User: The target is a RidA family protein: MSGVRQISSGSSFEALAGYSRAVVDGDWIHVSGTTGFDYLDMSIVDDAVQQTHQCFSNISAALAQADASLDDVVRVRYLLSDASLFAQVAPIFGHYFARARPAATAMVVGLIDPRMKIEIEVTARRGASSGA
The starting nanobody, numbered sequentially like the target, is: QVQLQESGGGLVQAGGSLRLSCAASGSTSNIAIMGWYRQAPGKLRELVAAIKNDGTTKYADSVKGRFTISRDNAKNTVYLQMNSLKAEDTAVYYCNAELRLPYSVRNYWGQGTQVTVSS

Computed backbone of the complex, before any changes:
Amino acid sequence: MSGVRQISSGSSFEALAGYSRAVVDGDWIHVSGTTGFDYLDMSIVDDAVQQTHQCFSNISAALAQADASLDDVVRVRYLLSDASLFAQVAPIFGHYFARARPAATAMVVGLIDPRMKIEIEVTARRGASSGA
Amino acid sequence: QVQLQESGGGLVQAGGSLRLSCAASGSTSNIAIMGWYRQAPGKLRELVAAIKNDGTTKYADSVKGRFTISRDNAKNTVYLQMNSLKAEDTAVYYCNAELRLPYSVRNYWGQGTQVTVSS
Repeated sequence: MSGVRQISSGSSFEALAGYSRAVVDGDWIHVSGTTGFDYLDMSIVDDAVQQTHQCFSNISAALAQADASLDDVVRVRYLLSDASLFAQVAPIFGHYFARARPAATAMVVGLIDPRMKIEIEVTARRGASSGA
Repeated sequence: QVQLQESGGGLVQAGGSLRLSCAASGSTSNIAIMGWYRQAPGKLRELVAAIKNDGTTKYADSVKGRFTISRDNAKNTVYLQMNSLKAEDTAVYYCNAELRLPYSVRNYWGQGTQVTVSS
């Protein structure tokens, strides 16, 4: 019987800081705080809306490695660099989570890189989307 | 829907080479990223290499300098040239396509192709 398992995106920062892209524990998938960087080339655009789309792409890629999708997300935290961003990005959250409708927290916090406007953290349960 | 068909796997001596191919068919216009992952017994899938539509590539540290990802956009086909193969490269290799749709991101996987490196 195996314990928890790690998912890596191959990022050298994961090795440097000692963390995983996600941790899989049975049907539960804990995805690390996820930024608007394109993790393939570590670029980031200045626009908060585009950073939000990139966050969801990065999260989706991590979940797919554990055979899960955004529809399986049950908990989300939105970390915004500034309160004025919420009106721009909240409708995007609603579109991506139209089916999953996870428990959510939104907050304004300082983010590690000043170019970051949003960071998103999710927890998913494999099979959550099949709840009828 | 997207279907992915891998080919090119097999048994090879350590130090040898293999070239994997993955052809995408179906609704391919929204594919933003294609890539290769591998899974050894008892492990989760791990990234090997990925390529964006603009040609930007990413490699896992364990394969840099030995593996090259490329693609033919006209054929919706991605290739993985695997040189200087080692026993630890033994795994099932899966092709992945990430589709970016309005407010939806979908990932499709091939059925996998076995690569076995004998010492």

Reply: All structures and binding changes here are computational predictions, not observations.

User: What does S104->E do in the binder's CDR3?

Reply: The mutant is expected to bind about as well as the start, which remains the working design. Serine only grazes the target's Y96, and the longer glutamate does the same, finding no partner for its charge.

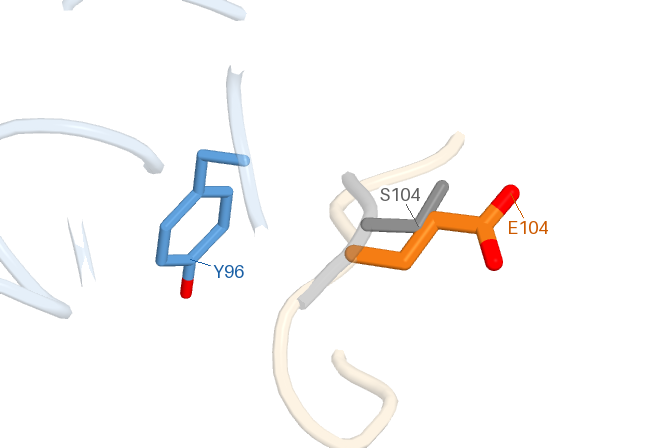
S104->E near the target's Y96, with the old side chain gray, the new one orange and target residues blue. Here and below, any dashes link polar atoms that lie close in one sampled model; only those that persist from model to model count as bonds in the text.

User: And D54->S in CDR2?

Reply: Predicted binding is essentially unchanged, so the edit is not kept. Neither side chain makes steady contact with the target.

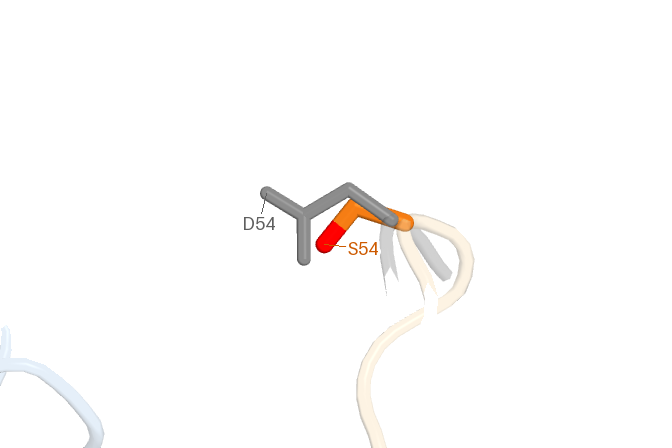
D54->S, with no target residue close enough to draw.

User: What about R100->L in CDR3?

Reply: This is expected to be a weaker binder. Arginine hydrogen bonds to the target's helical S57, which a leucine side chain cannot do. That may explain the loss, though the mutant cannot be placed reliably on the target.

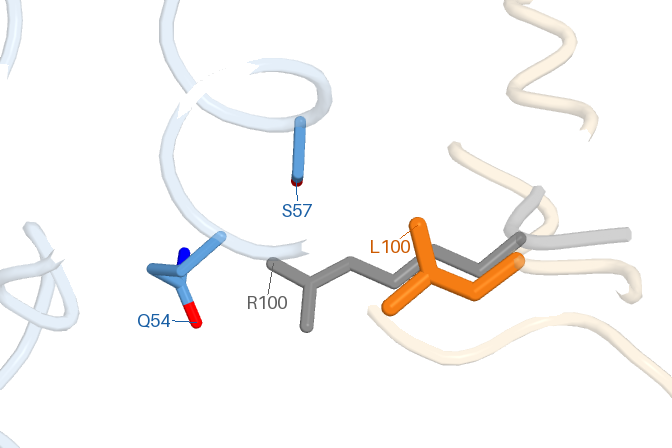
R100->L beside the target's Q54 and S57.

User: Suppose R100->K, S104->T and N107->D come together?

Reply: A much weaker binder is expected. Originally, R100 bonds to the target's S57, S104 brushes its Y96 and N107 rests on its A64. Lysine keeps the charge with less reach, threonine adds a branch, and aspartate brings charge near a nonpolar alanine. The mutant's position is uncertain, and no single edit can be blamed.

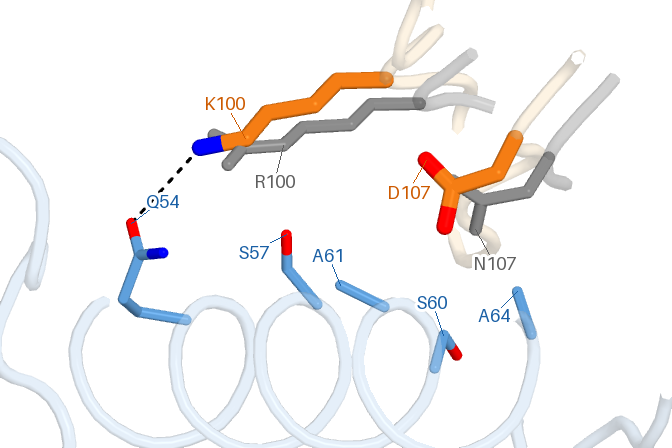
N107->D and R100->K with the target's Q54, S57, S60, A61 and A64.

User: How does L101->G fare in CDR3?

Reply: It is expected to be a stronger binder and becomes the working design. Neither residue touches the target steadily, so contacts do not explain the gain. Glycine may let the loop adopt a shape that larger residues resist.

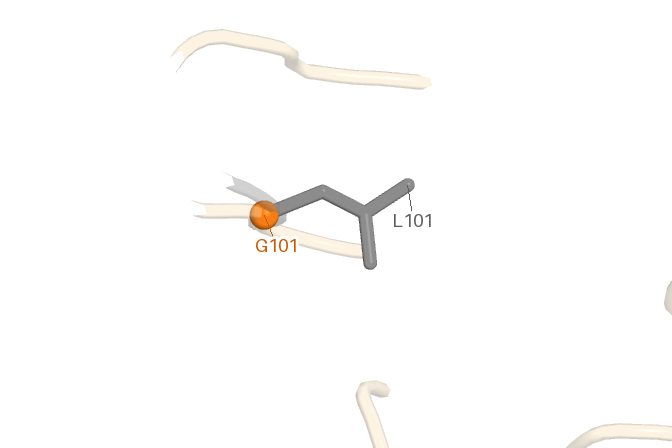
L101->G, with no target residue within drawing range.

User: What happens with K58->I, R100->Y and Y103->L?

Reply: The prediction is a far weaker binder. In the working design, K58 lies against the target's L40, R100 skims its Q54 and S57, and Y103 nestles against its H53, I92, H95 and Y96. The edits remove two positive charges and the ring at 103, but their effects cannot be separated, and no dependable binding position emerges.

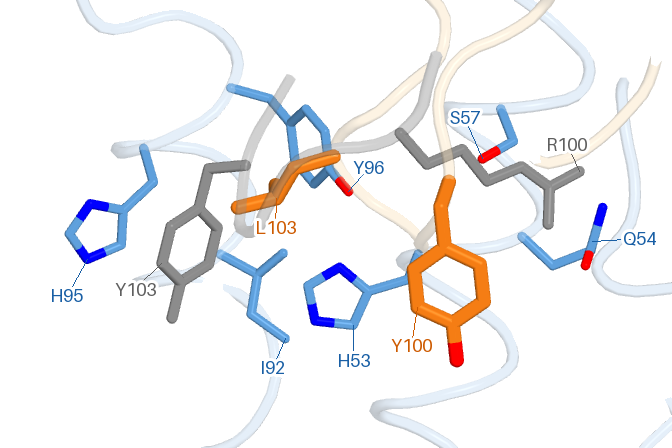
Y103->L and R100->Y, laid onto the earlier pose, with the target's H53, Q54, S57, I92, H95 and Y96.

User: And K52->Y in CDR2?

Reply: This mutant is expected to bind more weakly. Lysine forms salt bridges with the target's D38 and D41 and packs against L40 between them. Tyrosine offers only a hydrogen bond to D38. The binder's K58 picks up a salt bridge to D38, but its I33 leaves the target's L40. This acidic loop appears to favor a positive charge at 52.

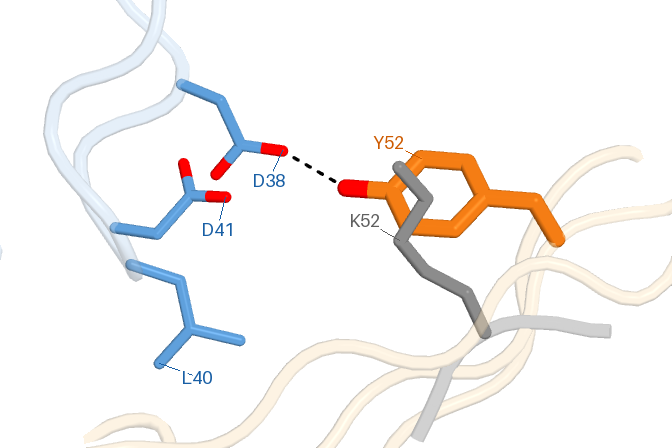
K52->Y with the target's D38, L40 and D41.

User: What does I33->L do in CDR1?

Reply: It gives what is expected to be a weaker binder. Isoleucine sits against the target's L40, whereas leucine hardly reaches it. Both are hydrophobic, so the branching probably matters.

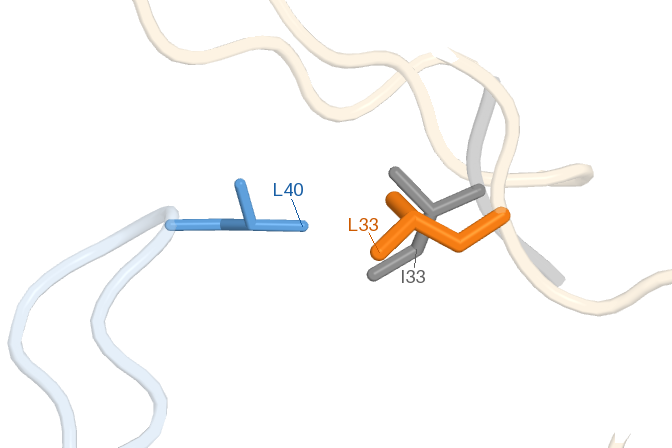
I33->L beside the target's L40.

User: What if I33->L comes with K52->R and P102->V?

Reply: Again, a weaker binder is expected. This time leucine does pack on the target's L40, arginine preserves the salt bridges to D38 and D41, and valine grazes the target's H53 and Y96 just as proline does. Such similar contacts leave the decline unexplained.

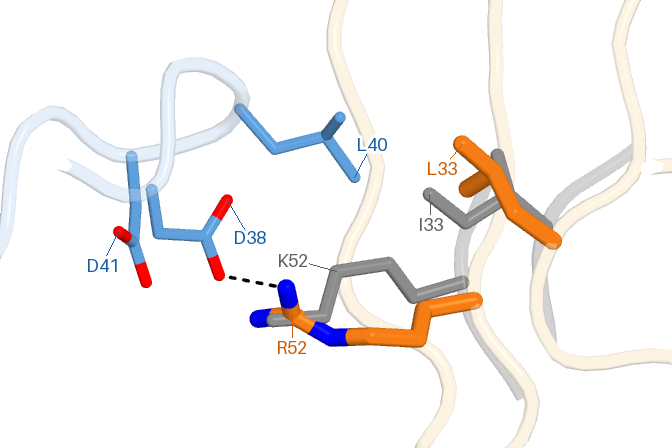
K52->R and I33->L with the target's D38, L40 and D41.

User: How about N107->H in CDR3?

Reply: The mutant is expected to be a much stronger binder, and it becomes the working design, retaining G101. Asparagine packs only on the target's A64, while histidine spreads across S60, A61 and A64. A flat, polar ring plausibly suits this stretch of helix, where the side chains are small.

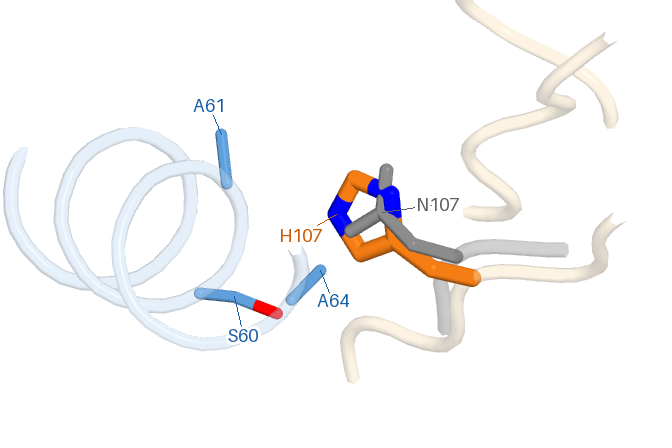
N107->H against the target's S60, A61 and A64.

User: And H107->L?

Reply: Expect a far weaker binder. Leucine keeps the target's S60 but loses A61 and A64, and the binder's Y103 slips off the target's I92 and H95. New contacts elsewhere apparently do not compensate. Hydrophobic bulk seems a poor substitute for the ring.

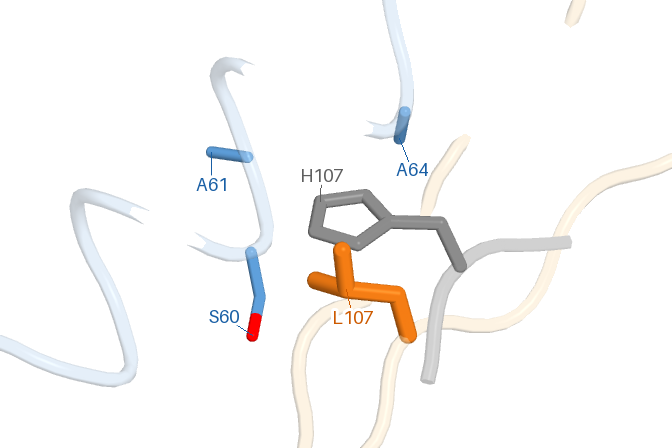
H107->L with the target's S60, A61 and A64.

User: What comes of T28->I, T56->I and S104->E together?

Reply: This is expected to be a stronger binder, and all three edits enter the working design. In CDR1, position 28 has no steady contact before or after. In CDR2, threonine at 56 touches the target's D41, and isoleucine adds hydrophobic packing on L40. Glutamate at 104 now hydrogen bonds to the target's H95 and packs on Y96, which serine only brushes.

The interface also shifts: the binder's framework R45 forms a backbone hydrogen bond with the target's Q65, while Y103 leaves the target's H53 and I92. S104->E alone is neutral in the starting design, so its role likely depends on context, and no one edit earns the credit.

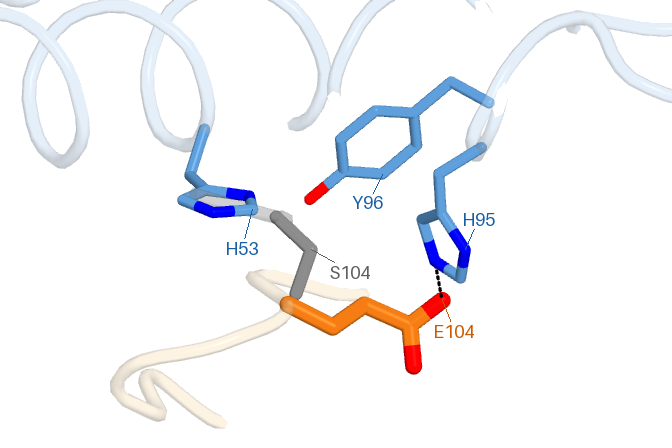
S104->E, with the old binder laid onto the new pose, near the target's H53, H95 and Y96.

User: What does H107->G do?

Reply: The model expects a weaker binder. In the working design, histidine hydrogen bonds to the target's S57 and packs on S57 and A61. Glycine has no side chain to supply either interaction and makes no steady contact.

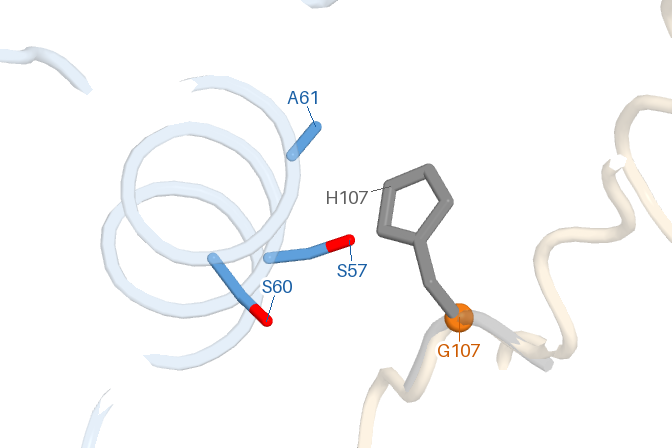
H107->G with the target's S57, S60 and A61.

User: And E104->Q?

Reply: A much weaker binder is predicted. Glutamine is nearly the same size, yet it loses the hydrogen bond to the target's H95 and only skims Y96. The binder's R45 also lets go of the target's Q65, and I56 of the target's L40. In this setting, the carboxylate seems to help hold the whole arrangement.

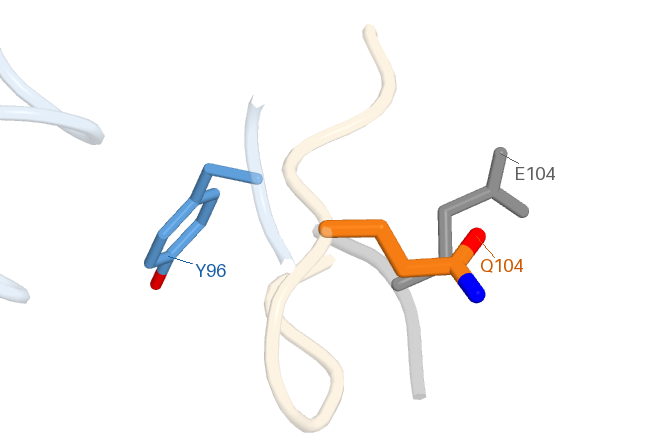
E104->Q near the target's Y96, with the old binder laid onto the new pose.

User: What about G101->P?

Reply: It is expected to be a far weaker binder. Glycine lightly touches the target's Q50, and proline its H53. Neighboring CDR3 residues gain backbone hydrogen bonds, but the binder's E98 loses its bond to the target's Q54, and R45 its backbone bond to the target's Q65. Proline's rigidity probably reshapes the loop.

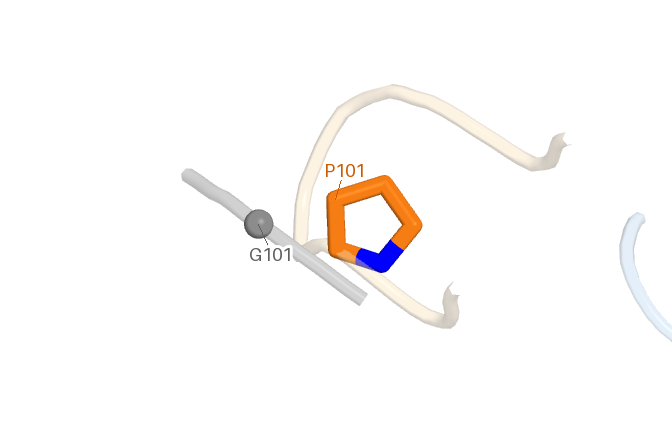
G101->P, with the old binder laid onto the new pose and no target residue near enough to draw.

User: How do I56->T, L99->Y and E104->S fare?

Reply: Together they are expected to make a weaker binder. Threonine keeps the target's D41 but loses L40, and serine gives up the bond to the target's H95 and most contact with Y96. Neither residue at 99 in CDR3 engages the target steadily. The result fits a benefit from I56 and E104, though L99->Y could contribute.

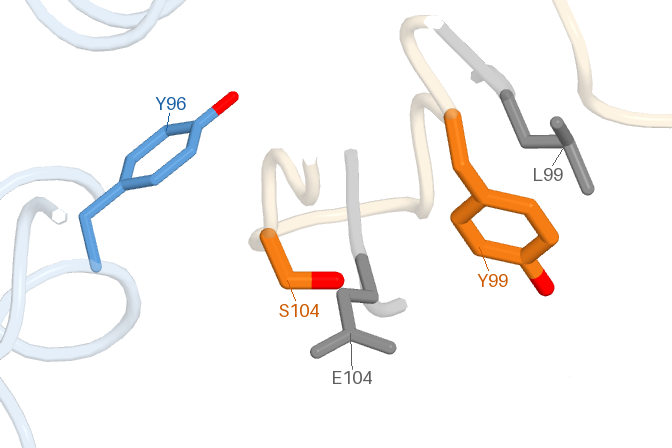
E104->S and L99->Y near the target's Y96, with the old binder laid onto the new pose.

User: And D54->S, L99->F and G101->L?

Reply: This mutant is expected to bind far more weakly. Positions 54 and 99 lack steady contact either way, and leucine loses glycine's light touch on the target's Q50. The binder's Y103 gains packing, but R45 and I56 part from the target's Q65 and L40, respectively. Losing glycine is a plausible cause, given the other results at 101, but it is not isolated here.

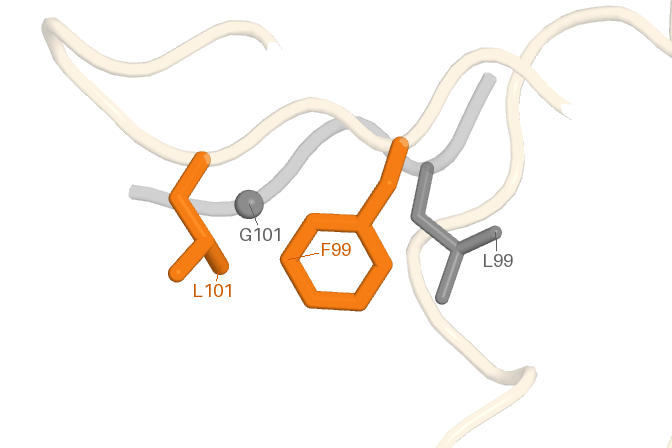
G101->L and L99->F, with the old binder laid onto the new pose and no target residue close enough to show.

User: Which design is best overall?

Reply: The working design with T28->I, T56->I, L101->G, S104->E and N107->H is expected to be a much stronger binder than the start, and its interface is predicted with confidence.

Its sequence is: QVQLQESGGGLVQAGGSLRLSCAASGSISNIAIMGWYRQAPGKLRELVAAIKNDGITKYADSVKGRFTISRDNAKNTVYLQMNSLKAEDTAVYYCNAELRGPYEVRHYWGQGTQVTVSS

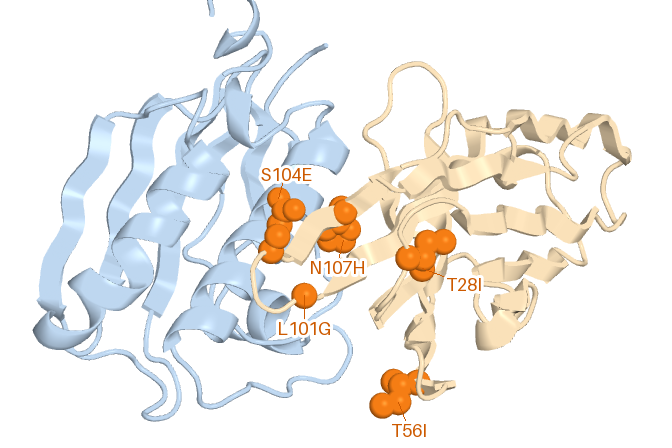
The final complex, with the target pale blue, the binder pale orange and the changed side chains as orange spheres.

User: What does this target want from a binder?

Reply: In CDR3, the predictions favor histidine at 107 against the target's S57 and A61, glutamate at 104 against its H95 and Y96, and flexible glycine at 101. The binder's E98 and R100 add hydrogen bonds to the target's Q54.

At the target's D38, L40 and D41, they favor a positive charge at binder position 52, flanked by isoleucine at 33 and probably at 56. Framework residues L44, R45 and W109 also contact the target's I7, Q65 and A64, respectively, though no edit tests them.

The predictions argue against leucine at 33, 100 or 107, tyrosine at 52, leucine or proline at 101, glycine at 107, and removing the charge at 104 once it pairs with the target's H95.